# Side-chain requirements of a minibinder against a Chloroflexota cupin domain

A protein surface that mixes charges, polar groups and exposed backbone poses a problem of compensation: a binder must displace water and offer something comparable in return. The site examined here, on an (S)-ureidoglycine aminohydrolase cupin domain-containing protein from Chloroflexota, was of this kind, with arginine- and lysine-bearing strands bordered by loops. All structures and binding effects described below were computed by a model, and none was measured in an experiment.

Target sequence: MSNQDGLIRSIDPHSAVLDSWPITERDILQGTPAASGKVLWQSDNQCLLNGVWSCTPGSFEFDFTWDETIYFINGRVEISDESGHSQIYNGGDYIHITKGTKTVWKVKQKILKVFYIRSDDPVVF

Starting binder sequence: MKFFERLSKKNPEFKKKLEIVKEKVKTLSDNERDDEWFDLAMLFPGEIDQAEYDEGFKEILAIQ

Predicted starting complex, target first:
Amino acid sequence: MSNQDGLIRSIDPHSAVLDSWPITERDILQGTPAASGKVLWQSDNQCLLNGVWSCTPGSFEFDFTWDETIYFINGRVEISDESGHSQIYNGGDYIHITKGTKTVWKVKQKILKVFYIRSDDPVVF
Amino acid sequence: MKFFERLSKKNPEFKKKLEIVKEKVKTLSDNERDDEWFDLAMLFPGEIDQAEYDEGFKEILAIQ
């Protein structure tokens, strides 16, 4: 987690050292995807946060219990939901995933993304 | 030595499936080749590290 001393904070997503944020093994569908990340900032009540996230190729399920806005810096991922929608996202894509969305992620090329989470409950990694 | 040669020697099932994929991708776009590479690689969990995955993808893209 970044130091909270300053009024302006930054991470260089391309060179930041990311901490392991392992994907729960029960949620892994294919391969051995390994996720890592770093929080840039988190609100005092822990319900708002942003940061950097990376994930190696593989597939997994993720149920969004929060709203998340994502900008993909690099990579290629197919994200599908229960309604039958499925789409490929690449570096440069900017998306929002609404709380309650149950997804499958197929990471085809290693992902690097920045994210902003809004949650009703405190978020702990 | 190319990654495909190394893994094919170690794993005959990979060799078989790779030859099928190499023929299939000749008529496919780069994105479709990526999809085929992903599907192939995912059949061999724990046998392909990230550098090997990247090398394999480059080799798939270069066919023909």

The 64-residue minibinder met the target through its third and fourth helices. From helix 3, Asn31, Asp34 and Asp35 faced the region of target Arg76, Phe38 lay across the strands, and Met42 reached toward the loops. Helix 4 contributed Gln50, Tyr53 and Phe57. Each step was made on, and compared with, the best design up to that point, called the parent sequence.

## Helix 3 and the basic strand residues

The first step, D34Q/D54S, greatly reduced predicted binding. Binder Asp34 had formed a salt bridge with target Arg76 and had hydrogen-bonded to and packed against Gln109, whereas the neutral Gln34 only rested on Arg76. A new hydrogen bond from binder Asn31 to Arg76 did not offset the loss. Position 54, in helix 4, had no lasting target contact as either residue, but the cost could not be assigned to one swap alone.

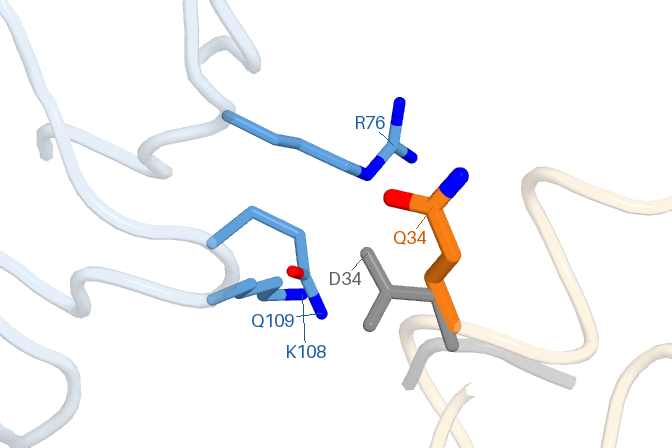
D34Q beside target Arg76, Lys108 and Gln109, with the old side chain in gray, the new one in orange and target residues in blue. The close-ups each come from a single predicted structure, whose polar contacts are dashed; the text goes by what most predictions agree on, which may be fewer bonds.

With D34I/M42G, predicted binding improved. Ile34 gave up the aspartate's polar contacts and packed against target Arg76 and Lys108, whose long aliphatic stems can accommodate a hydrocarbon neighbor. Met42 had covered target Gln30, Pro57 and Gly58, while Gly42 only grazed Gln30. Binder Phe38 now packed on Gln30 and formed a backbone hydrogen bond with it, suggesting that removal of the methionine made room. The two contributions were not separated, and both swaps entered the parent sequence.

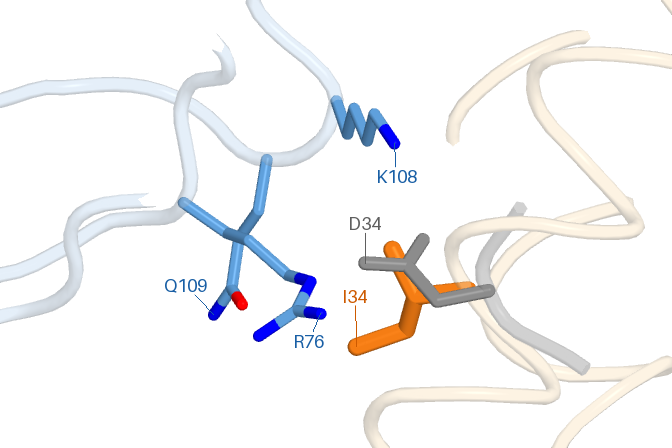
D34I shown with target Arg76, Lys108 and Gln109.

## The loop contacts and the aromatic side chains

Q50H reduced predicted binding sharply. In the parent sequence, Gln50 of helix 4 hydrogen-bonded to target Thr32 and Thr56 and to the backbone of Thr32 and Pro57. The histidine variant could not be placed on the target with confidence. A rigid imidazole ring probably could not reproduce the reach and geometry of the flexible amide.

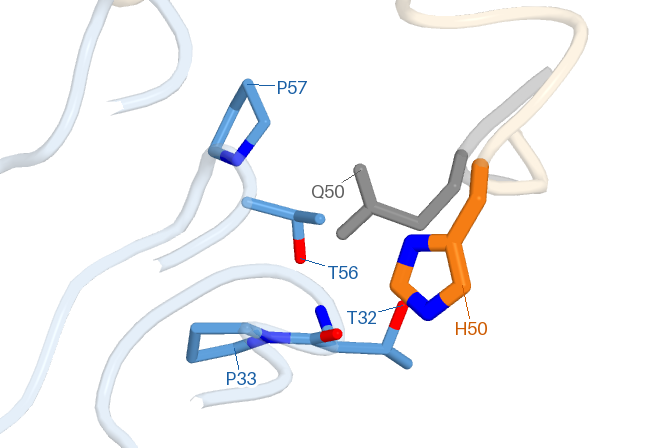
Q50H, overlaid on the parent pose, with target Thr32, Pro33, Thr56 and Pro57.

Predicted binding was also reduced by F38Y, though less severely. Binder Phe38 had lain against target Gln30, Gly58, Lys106, Val107 and Lys108. Tyrosine kept most of this packing but lost Gly58 and the backbone hydrogen bond to Gln30, which suggested that the added hydroxyl disturbed the seating of the ring.

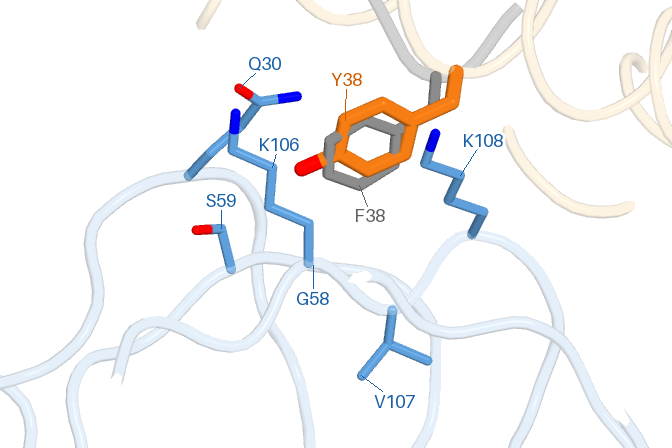
F38Y among target Gln30, Gly58, Ser59, Lys106, Val107 and Lys108.

F38L, at the same position, caused a large reduction in predicted binding. No reliable binding arrangement emerged, so the leucine's contacts could not be described. Hydrophobicity alone appeared insufficient, and the broad, flat phenyl face was probably needed to span the target surface between Gly58 and the Lys106 to Lys108 strand.

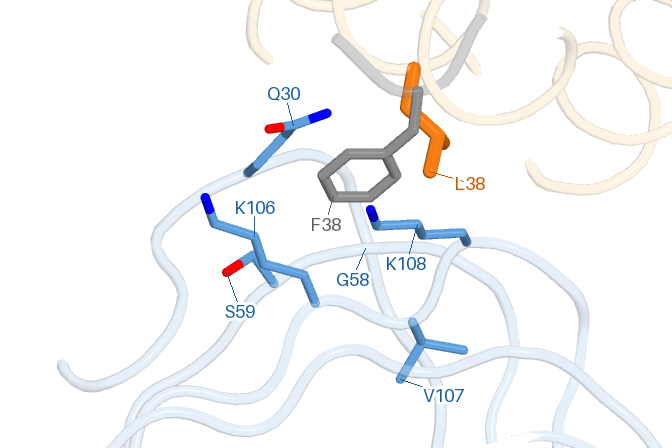
F38L, overlaid on the parent pose, with target Gln30, Gly58 and Lys106 to Lys108.

The next step, F57V in helix 4, left predicted binding essentially unchanged. Phe57 had packed on target Gln109, which the smaller valine scarcely reached, and binder Ile34 exchanged its contact with Arg76 for one with Gln109. The ring at 57 seemed dispensable, and the parent sequence was retained.

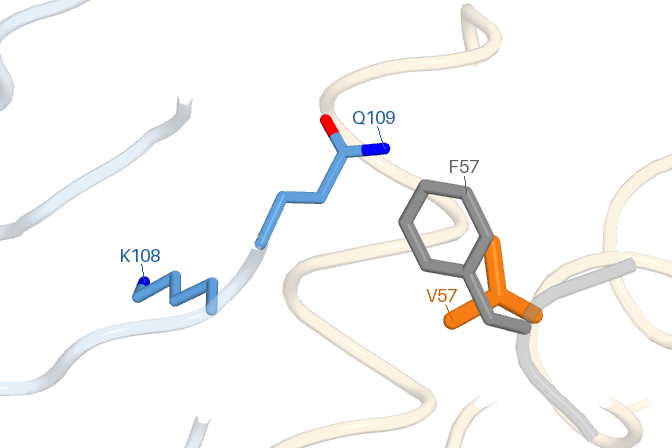
F57V near target Lys108 and Gln109.

Under Y53F/F57A, predicted binding was much reduced. Binder Tyr53 had packed on target Pro57 and Lys108 and hydrogen-bonded to the Lys108 backbone. In the variant the binder shifted: Phe53 lay on target Gln30 and Gly31, Ala57 had no persistent contact, and Phe38 lost its hold on Gln30. New hydrogen bonds from binder Gln50 to target Glu25 and from binder Asp54 to target Thr32 did not compensate. Since valine had been tolerated at 57, the missing tyrosine hydroxyl was the likelier cause, although it was not tested alone.

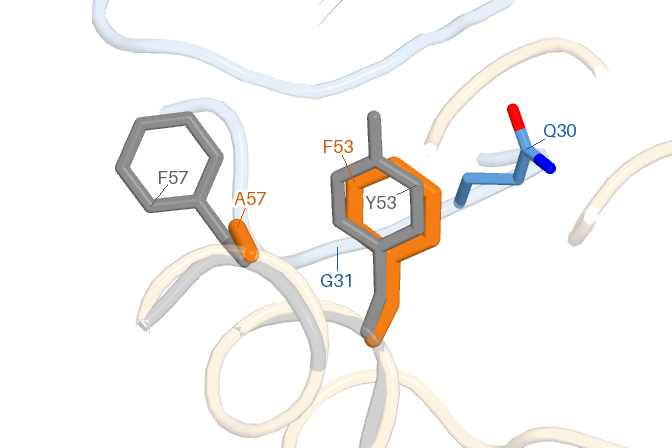
Y53F/F57A with target Gln30 and Gly31, the earlier binder overlaid on the variant's pose.

## Charged and polar positions around the site

D35Q lowered predicted binding by a wide margin. Asp35 of helix 3 had formed salt bridges with target Arg76 and Lys108 and packed against the latter. With glutamine, the model found no dependable placement for the binder. An amide can still form hydrogen bonds, but it cannot balance the neighboring positive charges, so the carboxylate was inferred to be an anchor.

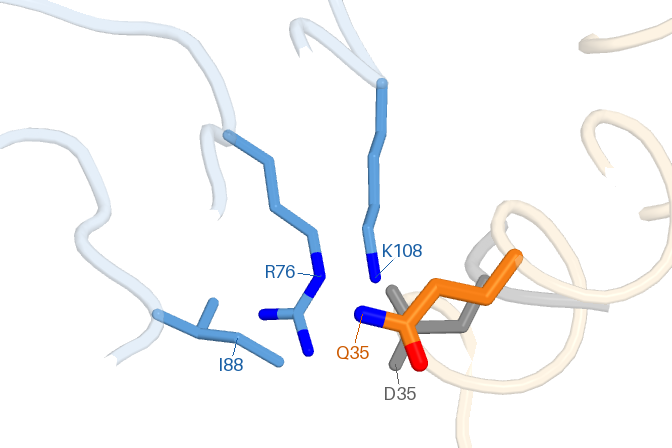
D35Q, overlaid on the parent pose, with target Arg76, Ile88 and Lys108.

For F57Y, predicted binding was reduced. Tyrosine preserved the packing on target Gln109 and added a hydrogen bond to it. Elsewhere, however, binder Gln50 lost its hydrogen bonds to target Thr32, and Ile34 lost contact with Arg76. The local gain may have come at the expense of how helix 4 met the loop.

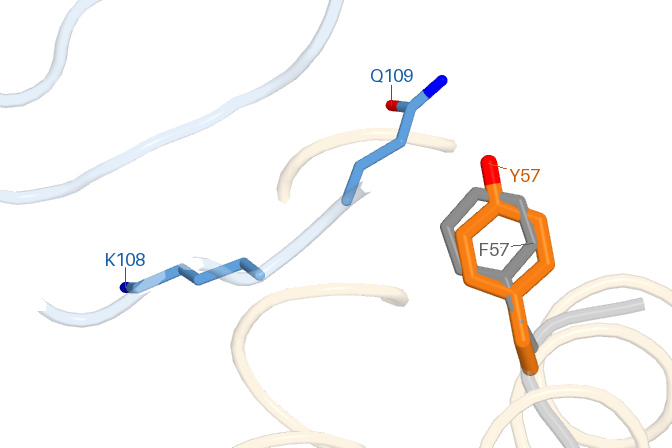
F57Y beside target Lys108 and Gln109.

A large reduction in predicted binding followed N31K. Binder Asn31 had rested against target Arg76. Lysine kept that contact and reached Asn90, but it brought a positive charge close to the arginine, and binder Gln50 lost its hydrogen bond to target Thr56. Charge repulsion was a plausible contributor, as was the longer side chain.

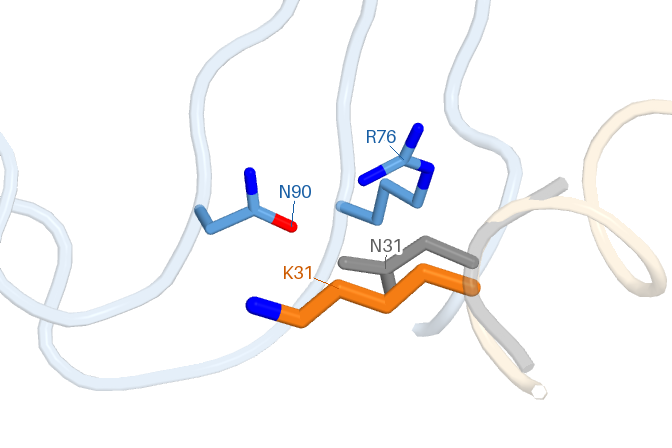
N31K facing target Arg76 and Asn90.

K9E, in helix 1, strongly reduced predicted binding. Neither lysine nor glutamate made a sustained contact with the target, yet binder Gln50 lost its hydrogen bonds to target Thr32 and Ile34 left Arg76. The contacts did not explain how this charge reversal acted from outside the interface.

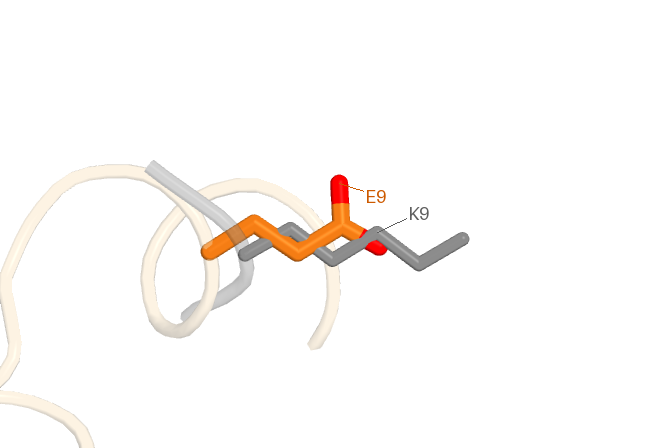
K9E, with the earlier binder overlaid on the variant's pose and no target residue near enough to be drawn.

## Helix 4 beside target Lys108 and Gln109

Y53M reduced predicted binding substantially. Methionine offered neither the ring that had lain on target Pro57 and Lys108 nor a hydroxyl for the Lys108 backbone, and the variant's position on the target was uncertain. This single swap showed that the model was sensitive to binder position 53 itself, without distinguishing the ring from the hydroxyl.

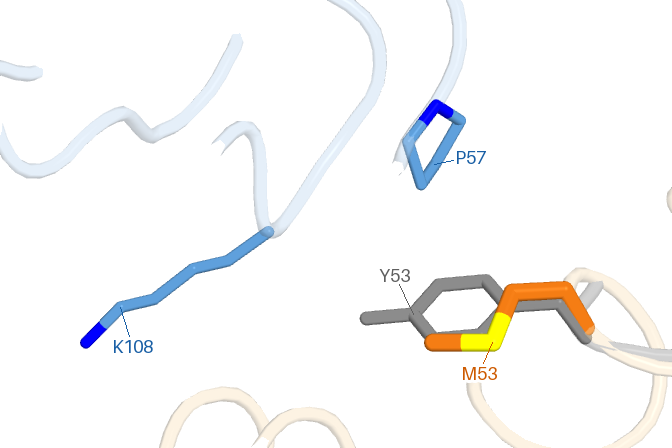
Y53M, overlaid on the parent pose, with target Pro57 and Lys108.

F57S improved predicted binding. Serine gave up the phenylalanine's packing on target Gln109 and formed no steady contact of its own, while binder Ile34 moved from Arg76 to Gln109. The same exchange had accompanied valine without benefit, so the contacts did not account for the gain. A small polar residue may simply have suited this edge of the interface. The swap joined D34I/M42G in the parent sequence.

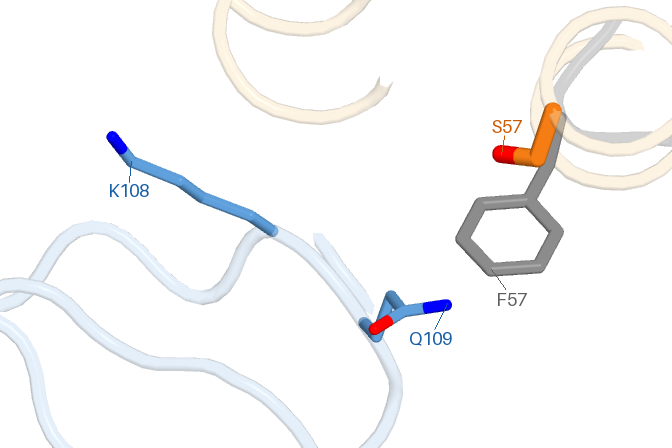
F57S near target Lys108 and Gln109.

## Helix 3 and its neighbors, from target Arg76 to the loops

After N31S, predicted binding was about the same. Binder Asn31 had packed on target Arg76, and the shorter serine only brushed it. That packing apparently contributed little, and asparagine stayed in the parent sequence.

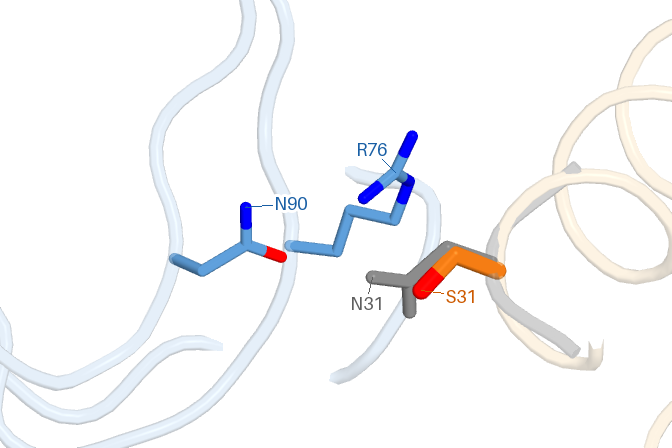
N31S shown with target Arg76 and Asn90.

The combination E36I/F38Y markedly reduced predicted binding. Binder position 36 had no stable target contact before or after. Tyr38 remained on target Lys106, Val107 and Lys108 but lost the phenylalanine's contacts with Gln30 and Gly58, and binder Gln50 lost its hydrogen bond to the Thr32 backbone. F38Y had been unfavorable by itself in an earlier parent sequence, so it probably contributed, while the share due to E36I remained unknown.

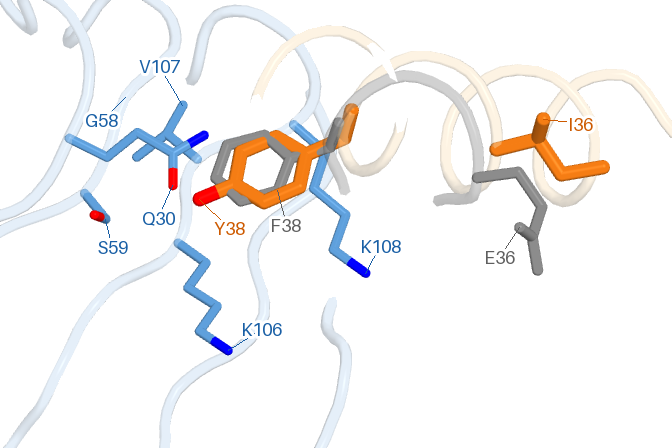
E36I/F38Y with target Gln30, Gly58, Ser59, Lys106, Val107 and Lys108.

Predicted binding was heavily reduced with G42A/Q50D. The shorter Asp50 still hydrogen-bonded to target Thr32 and Thr56, but lacked the glutamine's bond to the Thr32 backbone and its packing on Thr56. Ala42 packed on target Gln30, which glycine had hardly reached, and binder Phe38 lost both its packing and its hydrogen bond there. Even a methyl group at 42 may have competed for that space, though either swap could have caused the decline.

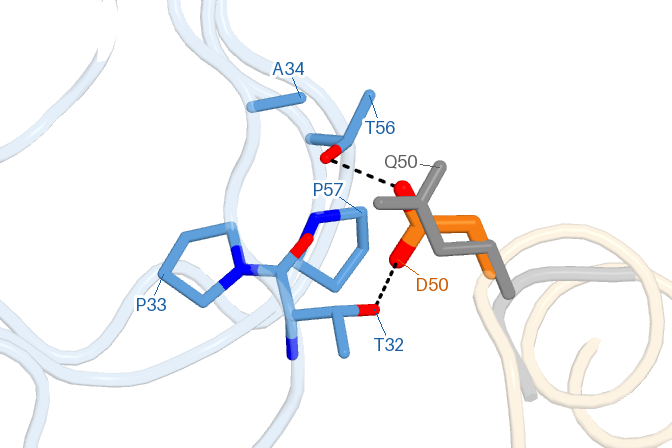
Q50D beside target Thr32, Pro33, Ala34, Thr56 and Pro57.

I34Y/D35Q produced a steep reduction in predicted binding. Binder Ile34 had packed on target Lys108 and Gln109, and Asp35 had paired with Arg76 and Lys108, but the variant yielded no trustworthy model of the complex. D35Q alone had done the same earlier, so the step revealed little about tyrosine at 34.

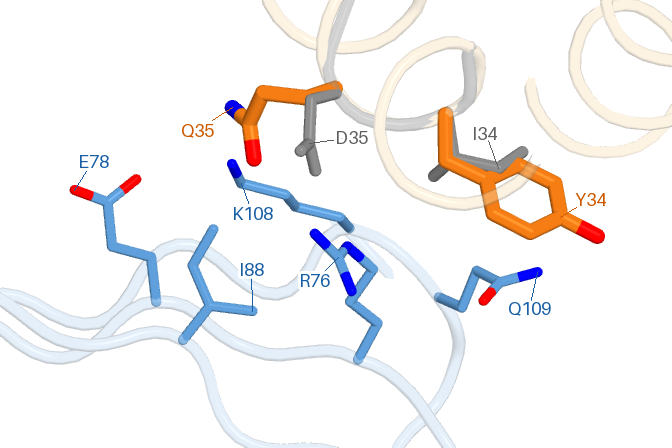
I34Y/D35Q, overlaid on the parent pose, with target Arg76, Glu78, Ile88, Lys108 and Gln109.

With N31Y/G42Y, predicted binding was greatly reduced. Tyr31 extended the asparagine's contact with target Arg76 to Asn90, and Tyr42 packed on target Gln30. As in the variant carrying Ala42, binder Phe38 lost its contacts with Gln30, and Gln50 lost its bond to the Thr32 backbone. Added bulk appeared to displace existing interactions, although the effects of the two tyrosines could not be separated.

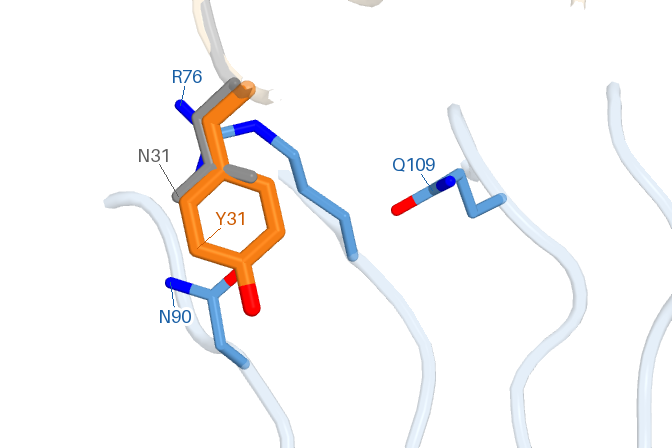
N31Y next to target Arg76, Asn90 and Gln109.

## The assembled interface

The best design overall carried D34I/M42G/F57S. Its predicted binding was improved over that of the starting binder, and its interface was modelled with confidence.

Final binder sequence: MKFFERLSKKNPEFKKKLEIVKEKVKTLSDNERIDEWFDLAGLFPGEIDQAEYDEGSKEILAIQ

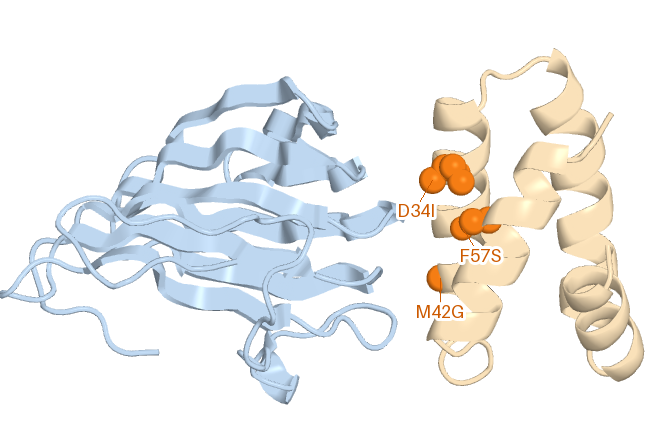
The final complex, with the target in pale blue, the binder in pale orange and the side chains that differ from the start as orange spheres.

## What the target asks of a binder

The predictions favored an interface carried by binder positions 35, 38, 50 and 53. Aspartate at 35 supplied negative charge to target Arg76 and Lys108. Phenylalanine at 38 laid a flat, nonpolar ring across target Gln30, Gly58 and Lys106 to Lys108. Glutamine at 50 offered a long, flexible amide to target Thr32 and Thr56, and tyrosine at 53 combined packing on target Pro57 with a hydrogen bond to the Lys108 backbone. Even conservative replacements at these positions fared poorly in the model.

Around them, the predictions favored modest side chains: isoleucine at 34 together with glycine at 42, which left target Gln30 accessible to Phe38, serine at 57, and asparagine or serine at 31. They argued against lysine beside target Arg76, tyrosine at 38 or 57, and charge reversal at binder Lys9, and, on the weaker evidence of paired swaps, against added bulk at 31 or 42.